# Mutating a minibinder against a Streptomyces helix-turn-helix regulator

The target is a helix-turn-helix transcriptional regulator from Streptomyces.

Target sequence: MEPQRNQDPARVRRKRIEAGLTQIALAAQAGLSTAHMSCIERGERGASPKVLDRLATALDCEIADLMPPLAVPVSGSAA

Starting binder sequence: DEERRIRRAAARLFRRFLRENRDKLRNASELSRREKREIRRQLDRAIERLARRLRLDSRRQRRAFREGARGIRRGLRAILAQP

Modelled complex:
Amino acid sequence: MEPQRNQDPARVRRKRIEAGLTQIALAAQAGLSTAHMSCIERGERGASPKVLDRLATALDCEIADLMPPLAVPVSGSAA
Amino acid sequence: DEERRIRRAAARLFRRFLRENRDKLRNASELSRREKREIRRQLDRAIERLARRLRLDSRRQRRAFREGARGIRRGLRAILAQP
């Protein structure tokens, strides 16, 4: 079983587009290389907790907004 | 916390700034050097106003603000440098 990435790449991309930022601008703002930012959005690299915090700060959102949604338990009604 | 709040305030300023200048920045490669310089000055003035509004009292707060400001200045330079 491969370890899960810290970020959800599609959610990162969506938040960036919603903020009106290019990958180049967001990377520059967050102190990342453009290549690193691109890899994060393609899911080729995991964002470390520190990188995730920088991205959430730059995008003015929560770290959880950039991560996969938590599984919501079905309260047993699926019998 | 307070340092994160300060950095987020800079990020919000930048998003607003980009919205207000969307038409110019959409065609950044067509801007003259003078026009690019003026847009950078506009951001600097907005950053300065934010610094006064935040009333940064501690060394940690001022450092957090400088980091946020440096980031959004870098972001604008990257946009203006696109061909």

All structures and binding effects described here are computed predictions, not measurements.

## Step 1: R15Q and I72V

For the variant with R15Q and I72V, predicted binding improves greatly. In the binder's first helix, Gln15 rests against target Ala19 as the arginine does, but lacks its hydrogen bond to the target's Leu59 backbone. In the third helix, the smaller Val72 still meets target Gln29. Binder Arg4 also gains a salt bridge to target Glu62 and a hydrogen bond to the target's Cys61 backbone. The shorter side chains may let the binder settle more favorably, though their effects cannot be separated. Both mutations enter the running best.

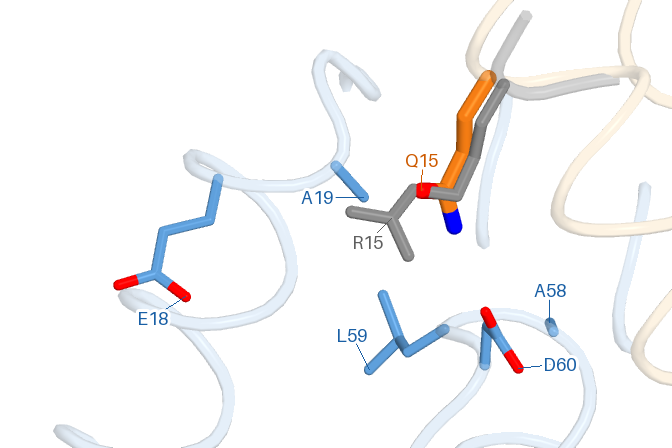
R15Q near target Ala19, Ala58, Leu59 and Asp60, with the old side chain gray, the new one orange and target residues blue. Only one of the repeated predictions is pictured each time, with dashes for its possible hydrogen bonds; a bond that most other predictions lack is treated as absent in the text.

## Step 2: R7K and A11V

With R7K and A11V in place, the binder is expected to bind far worse, and no reliable complex emerges. In the running best, binder Arg7 only grazes target Thr57, whereas binder Ala11 sets its methyl group against target Ala58. A branched valine may not fit between these helices, although the lysine could share the blame. Neither mutation is kept.

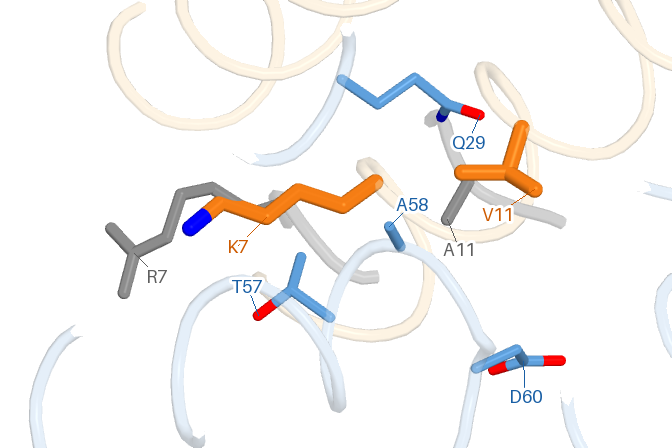
A11V and R7K beside target Gln29, Thr57, Ala58 and Asp60.

## Step 3: L18M and G71V

Introduced into the binder, L18M and G71V give a predicted affinity that is roughly conserved. Binder Met18 takes over the leucine's hydrophobic contact with target Leu21. In the third helix, Val71 presses against target Gln29, which the glycine scarcely reaches. The added contact brings no net benefit in this pair, and the running best stands.

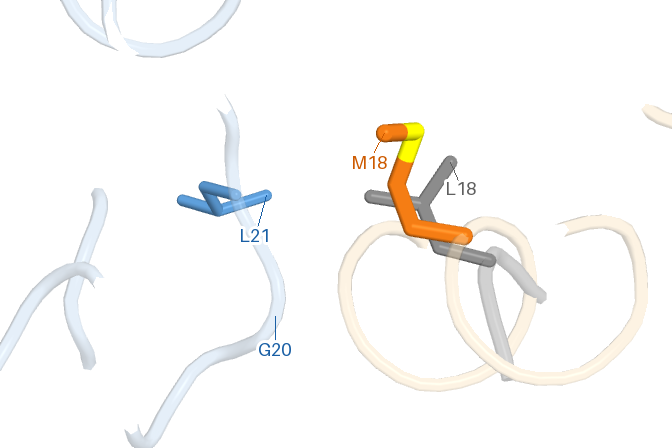
L18M next to target Gly20 and Leu21.

## Step 4: R8E and Q15I

Together, R8E and Q15I are a large setback for predicted binding, leaving the binder without a dependable placement. Binder Arg8 normally forms salt bridges with target Asp60 and Glu62, so a glutamate would presumably be repelled by this acidic loop. The isoleucine also replaces a polar amide with a branched hydrocarbon beside target Ala19, which may add to the loss. Both are discarded.

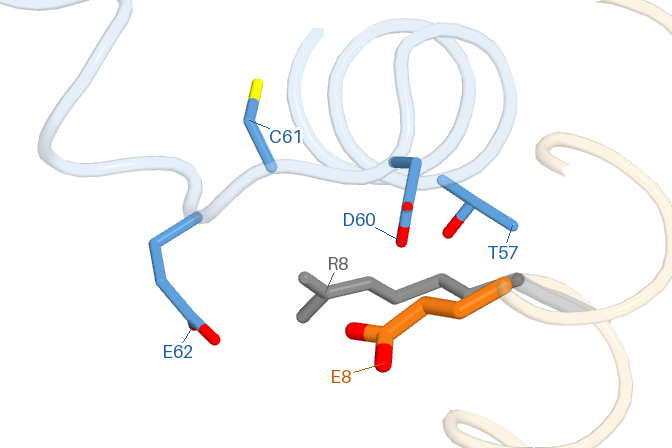
R8E laid onto the earlier design's pose, with target Thr57, Asp60, Cys61 and Glu62.

## Step 5: A11W and Q15L

If A11W and Q15L are engineered into this binder, the target is predicted to find it a far looser partner. No bound arrangement is modelled with confidence. As with valine in step 2, a plausible cause is crowding where binder Ala11 meets target Ala58. However, the loss of binder Gln15 beside target Ala19 echoes step 4, so either mutation could be responsible. The pair is dropped.

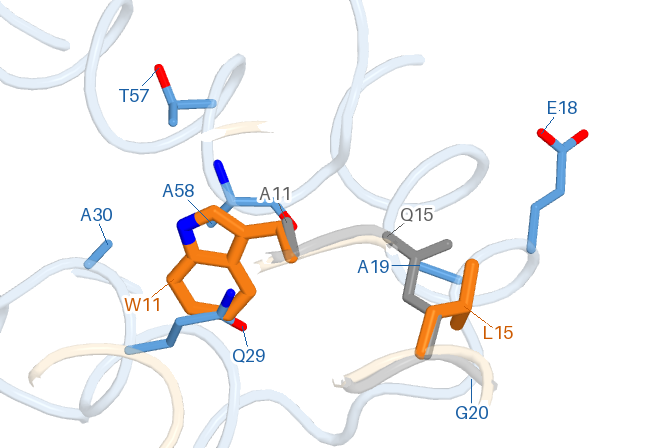
Q15L and A11W superposed on the earlier design's pose, near target Ala19, Gln29, Thr57 and Ala58.

## Step 6: S58T and R63A

The variant carrying S58T and R63A is, in predicted binding, about indistinguishable from the running best. Binder position 58 lies in a loop and position 63 in the third helix, and neither holds a lasting contact with the target before or after mutation. Binder Ala78 picks up a contact with target Ile24, to no evident advantage. The mutations are not carried forward.

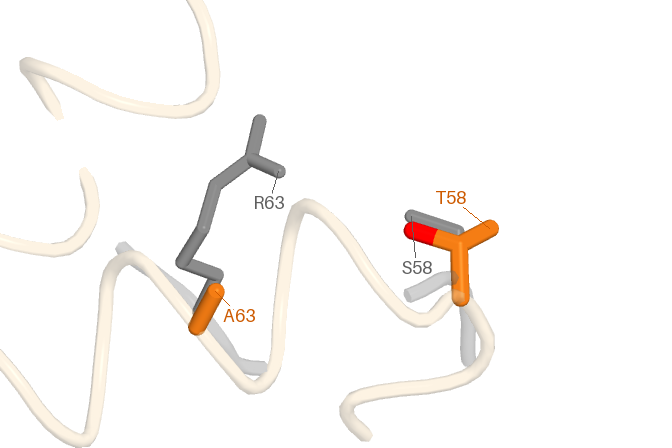
S58T and R63A, with no target residue close enough to be drawn.

## Step 7: F14I and G71L

For the F14I and G71L variant, computed binding deteriorates sharply, and the geometry of the complex becomes uncertain. Binder Phe14, in the first helix, lays its ring against target Leu21 and Gln29, a surface that isoleucine may cover poorly. Binder position 71 accepts valine in step 3, but the longer leucine could crowd target Ala28 and Gln29. The running best is unchanged.

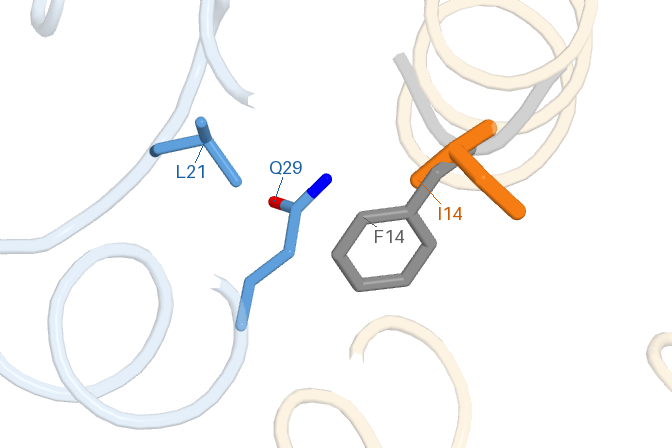
F14I laid onto the earlier design's pose, beside target Leu21 and Gln29.

## Step 8: R4W and G71Q

With R4W and G71Q in place, the binder is predicted to hold the target far less well, with no trustworthy bound structure. Binder Arg4, early in the first helix, pairs with target Asp53 and Glu62, and an uncharged tryptophan cannot replace those salt bridges. That loss may explain the result, as may the long glutamine introduced close to target Ala28 and Gln29. Neither is retained.

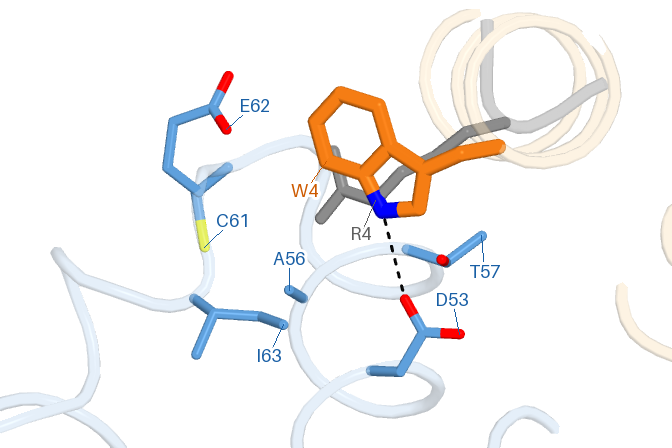
R4W among target Asp53, Thr57, Cys61 and Glu62.

## Step 9: R4N and F14T

Introduced together, R4N and F14T give a modelled affinity that is severely compromised, and again no convincing complex forms. Asparagine lacks the charge and reach that binder Arg4 brings to target Asp53 and Glu62. Threonine offers target Leu21 much less nonpolar surface than binder Phe14 does. Either loss could be decisive, and both mutations are set aside.

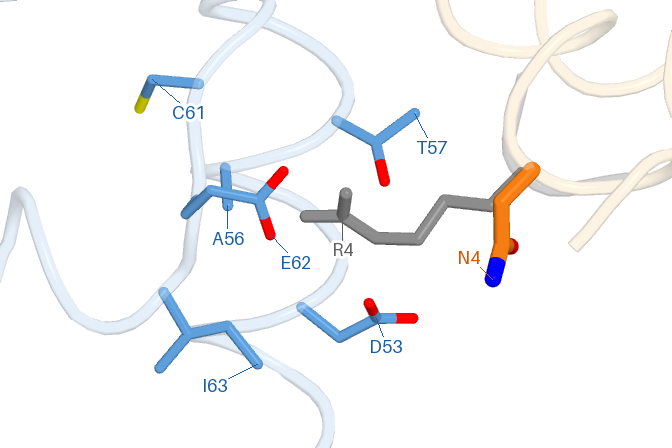
R4N placed on the earlier design's pose, with target Asp53, Thr57, Cys61 and Glu62.

## Step 10: R40L and V72A

In this binder, R40L with V72A is a setback for predicted binding. Position 40, in the binder's second helix, has no stable target contact as either residue. Binder Ala72 only brushes target Gln29, against which the valine packs, and binder Leu18 loses its contact with target Leu21. Alanine may simply be too short here, although an indirect effect of R40L remains possible. The running best keeps Arg40 and Val72.

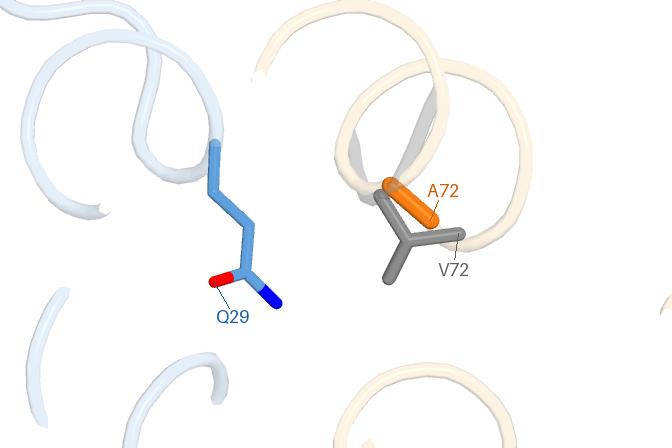
V72A facing target Gln29.

## Step 11: R26A and G71A

If R26A and G71A are built in, the target is expected to find the binder an essentially unchanged partner. Binder position 26, in the first helix, makes no persistent contact either way. The new methyl of binder Ala71 meets target Gln29, but binder Val72 loses its contact with that same residue. One contact appears to be traded for another, and the variant is not adopted.

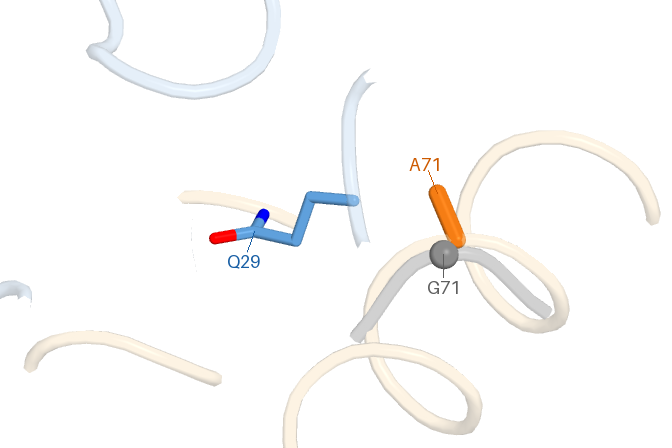
G71A next to target Gln29.

## Step 12: E30R and S58T

The variant with E30R and S58T is predicted to bind more loosely than the running best. Both positions lie in binder loops without sustained target contacts, yet binder Arg8 loses its packing and backbone hydrogen bond with target Asp60. Since S58T belongs to a neutral pair in step 6, the charge reversal is the likelier cause, but the contacts do not show how it would act. Neither mutation is kept.

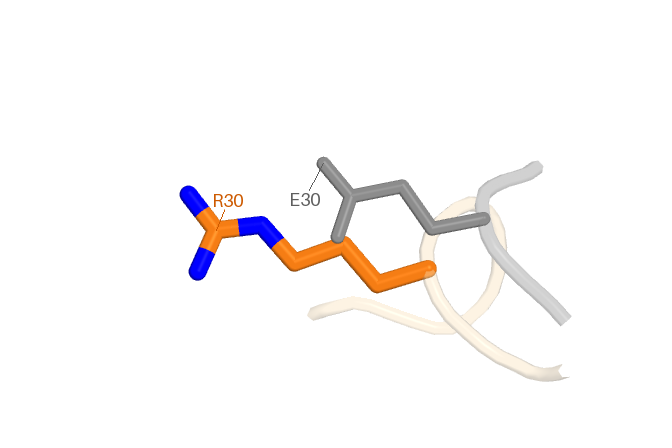
E30R, with no target residue near enough to appear.

## Step 13: L18V and G75A

For the L18V and G75A variant, modelled binding improves. In the binder's third helix, Gly75 hardly reaches the target, whereas Ala75 nestles against target Ala25 and Gln29. The methyl group plausibly fills a small gap, and alanine also favors a helix more than glycine does. Meanwhile, binder Val18 only skims target Gly20 and Leu21, and binder Phe14 loses its contact with target Gln29. The contacts thus point to G75A without isolating it. Both mutations join the running best.

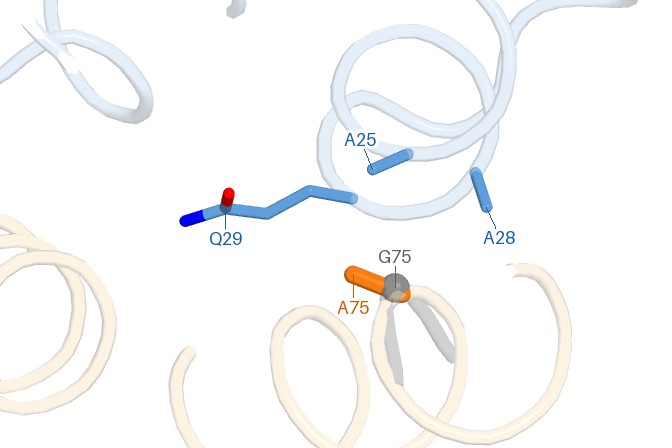
G75A opposite target Ala25, Ala28 and Gln29.

## Step 14: A78M and I79K

With A78M and I79K in its third helix, the binder is predicted to bind far worse and cannot be placed reliably. Binder Ala78 sits at the edge of target Ile24 and Ala28, where methionine may be too bulky. Binder Ile79 covers target Ala25, a nonpolar spot that probably offers little to a charged lysine. The pair is rejected.

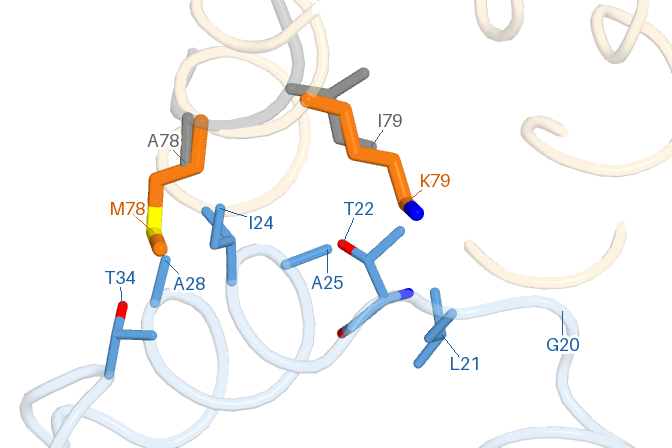
A78M and I79K laid onto the earlier design's pose, near target Leu21, Ile24, Ala25 and Ala28.

## Step 15: R8Q and R74W

Introduced into the binder, R8Q and R74W give a computed affinity that is heavily compromised, with no well-defined complex. Glutamine cannot reproduce the salt bridges from binder Arg8 to target Asp60 and Glu62. Tryptophan is likewise ill suited to replace binder Arg74, which reaches from the third helix to hydrogen bond with the backbone of target Ala28 and Gln29. Polar anchors on both helices are probably lost at once, and the running best retains its arginines.

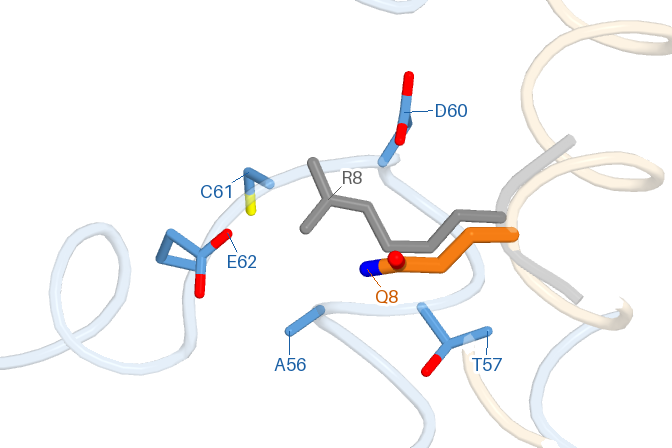
R8Q beside target Thr57, Asp60, Cys61 and Glu62.

## Step 16: R8K and I79V

Together, R8K and I79V are a neutral change for predicted binding. Binder Lys8 gives up the salt bridge to target Asp60 but keeps the one to Glu62, and its backbone hydrogen bond goes to target Cys61 instead of Asp60. Binder Val79 still covers target Ala25. Set against steps 4, 14 and 15, this suggests that positive charge at binder position 8 and nonpolar character at 79 matter more than exact shape. The running best stays as it is.

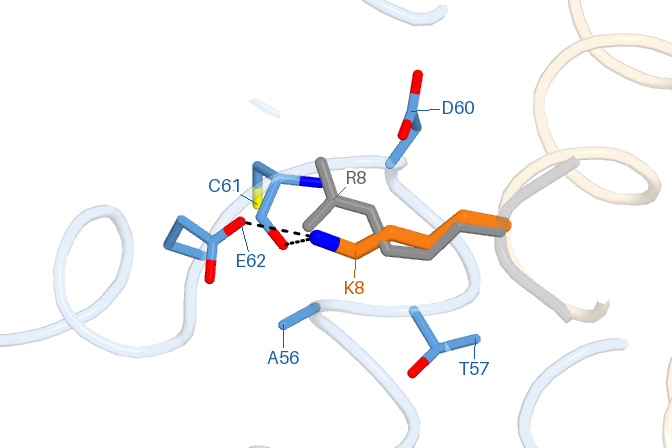
R8K with target Thr57, Asp60, Cys61 and Glu62.

## Step 17: R4Y and R12H

If R4Y and R12H are engineered into the first helix, the target is predicted to find the binder a much looser partner. Binder Tyr4 preserves the hydrogen bond to the target's Cys61 backbone but not the salt bridge to Asp53. Binder His12 offers target Asp60 a hydrogen bond in place of the arginine's salt bridge and packing. Binder Gln15 also loses a hydrogen bond to the target's Ala58 backbone. Neutral hydrogen bonds seem a poor substitute for charge pairing here, and both mutations are dropped.

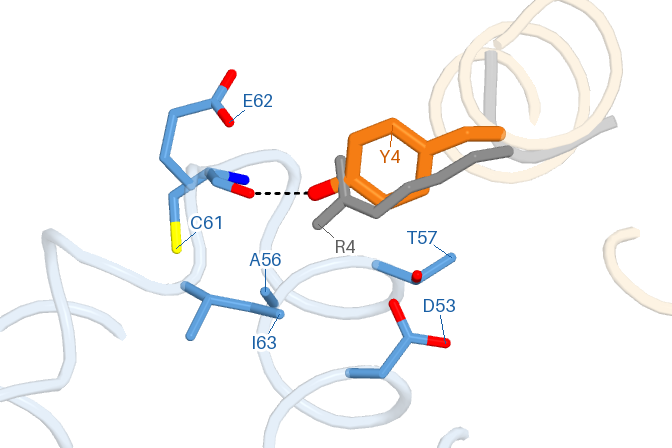
R4Y near target Asp53, Thr57, Cys61 and Glu62.

## Step 18: F14L and Q15R

The variant with F14L and Q15R is computed to bind far more loosely than the running best. Binder Leu14 contacts target Leu21 and adds Gln29, while the restored Arg15 gains a salt bridge to target Asp60. However, binder Gln15 in the running best hydrogen bonds to the backbones of target Ala58 and Leu59, and arginine keeps only the latter bond. Binder Arg8 also shifts its backbone hydrogen bond from target Asp60 to Cys61, and binder Val72 parts from target Gln29. These mixed changes only partly explain so large a loss. The variant is not kept.

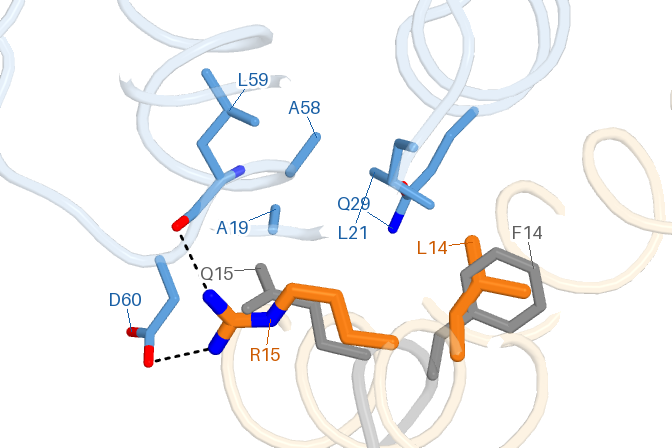
Q15R and F14L among target Ala19, Leu21, Gln29, Ala58, Leu59 and Asp60.

## Step 19: Q15R and R74A

For the Q15R and R74A variant, predicted binding deteriorates greatly. Binder Arg15 again lacks the hydrogen bond to target Ala58, and binder Arg8 again switches from the backbone of target Asp60 to that of Cys61. The recurrence suggests that arginine at position 15 alters how the first helix sits. Binder Ala74 still touches target Ala28 but forfeits the backbone hydrogen bonds to target Ala28 and Gln29, so both mutations may contribute. Neither is carried forward.

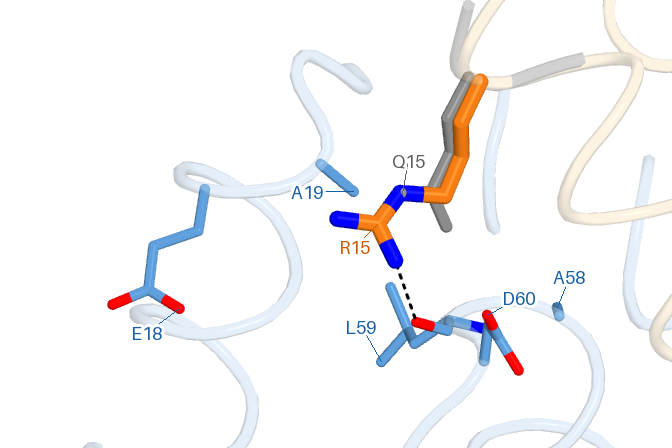
Q15R beside target Ala19, Ala58, Leu59 and Asp60.

## What the target wants from a binder

The best design overall comes from step 13. It carries R15Q, L18V, I72V and G75A, has a confidently modelled interface, and is predicted to bind far better than the starting binder.

Final binder sequence: DEERRIRRAAARLFQRFVRENRDKLRNASELSRREKREIRRQLDRAIERLARRLRLDSRRQRRAFREGARGVRRALRAILAQP

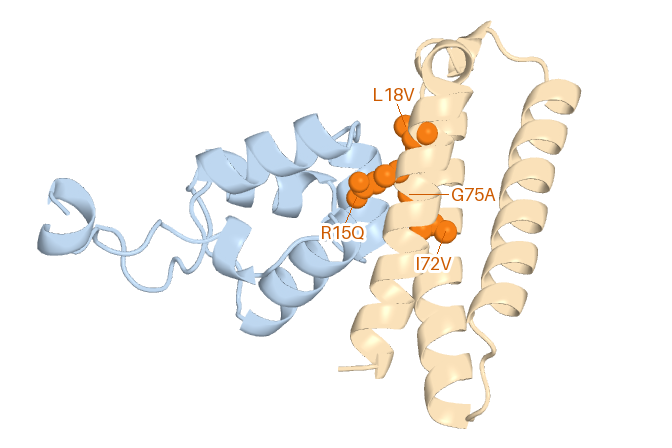
The whole final complex, with the target pale blue, the binder pale orange and the side chains that differ from the start as orange spheres.

Because every step pairs mutations, preferences at single positions are inferences. The predictions favor positive side chains at binder positions 4, 8 and 12, facing the target's acidic Asp53, Asp60 and Glu62. Arginine serves at all three, and lysine is tolerated at 8. On the same binder helix, they favor a small Ala11 against target Ala58, an aromatic Phe14 against target Leu21, and Gln15, whose amide can hydrogen bond to the target backbone at Ala58 and Leu59.

On the binder's third helix, they favor compact nonpolar residues over target Ala25 and Gln29: valine at 72, alanine at 75, and isoleucine or valine at 79. Binder Arg74 adds hydrogen bonds to the target backbone, and binder Gln82, just beyond the helix, rests on target Ile24. Binder position 18 accepts several aliphatic side chains, and position 71 accepts glycine, alanine or valine.

The predictions argue against neutralizing or reversing the charges that face the acidic patch, enlarging binder Ala11, replacing binder Phe14, Gln15 or Arg74, trimming position 72 to alanine, or adding bulk and charge at binder positions 78 and 79.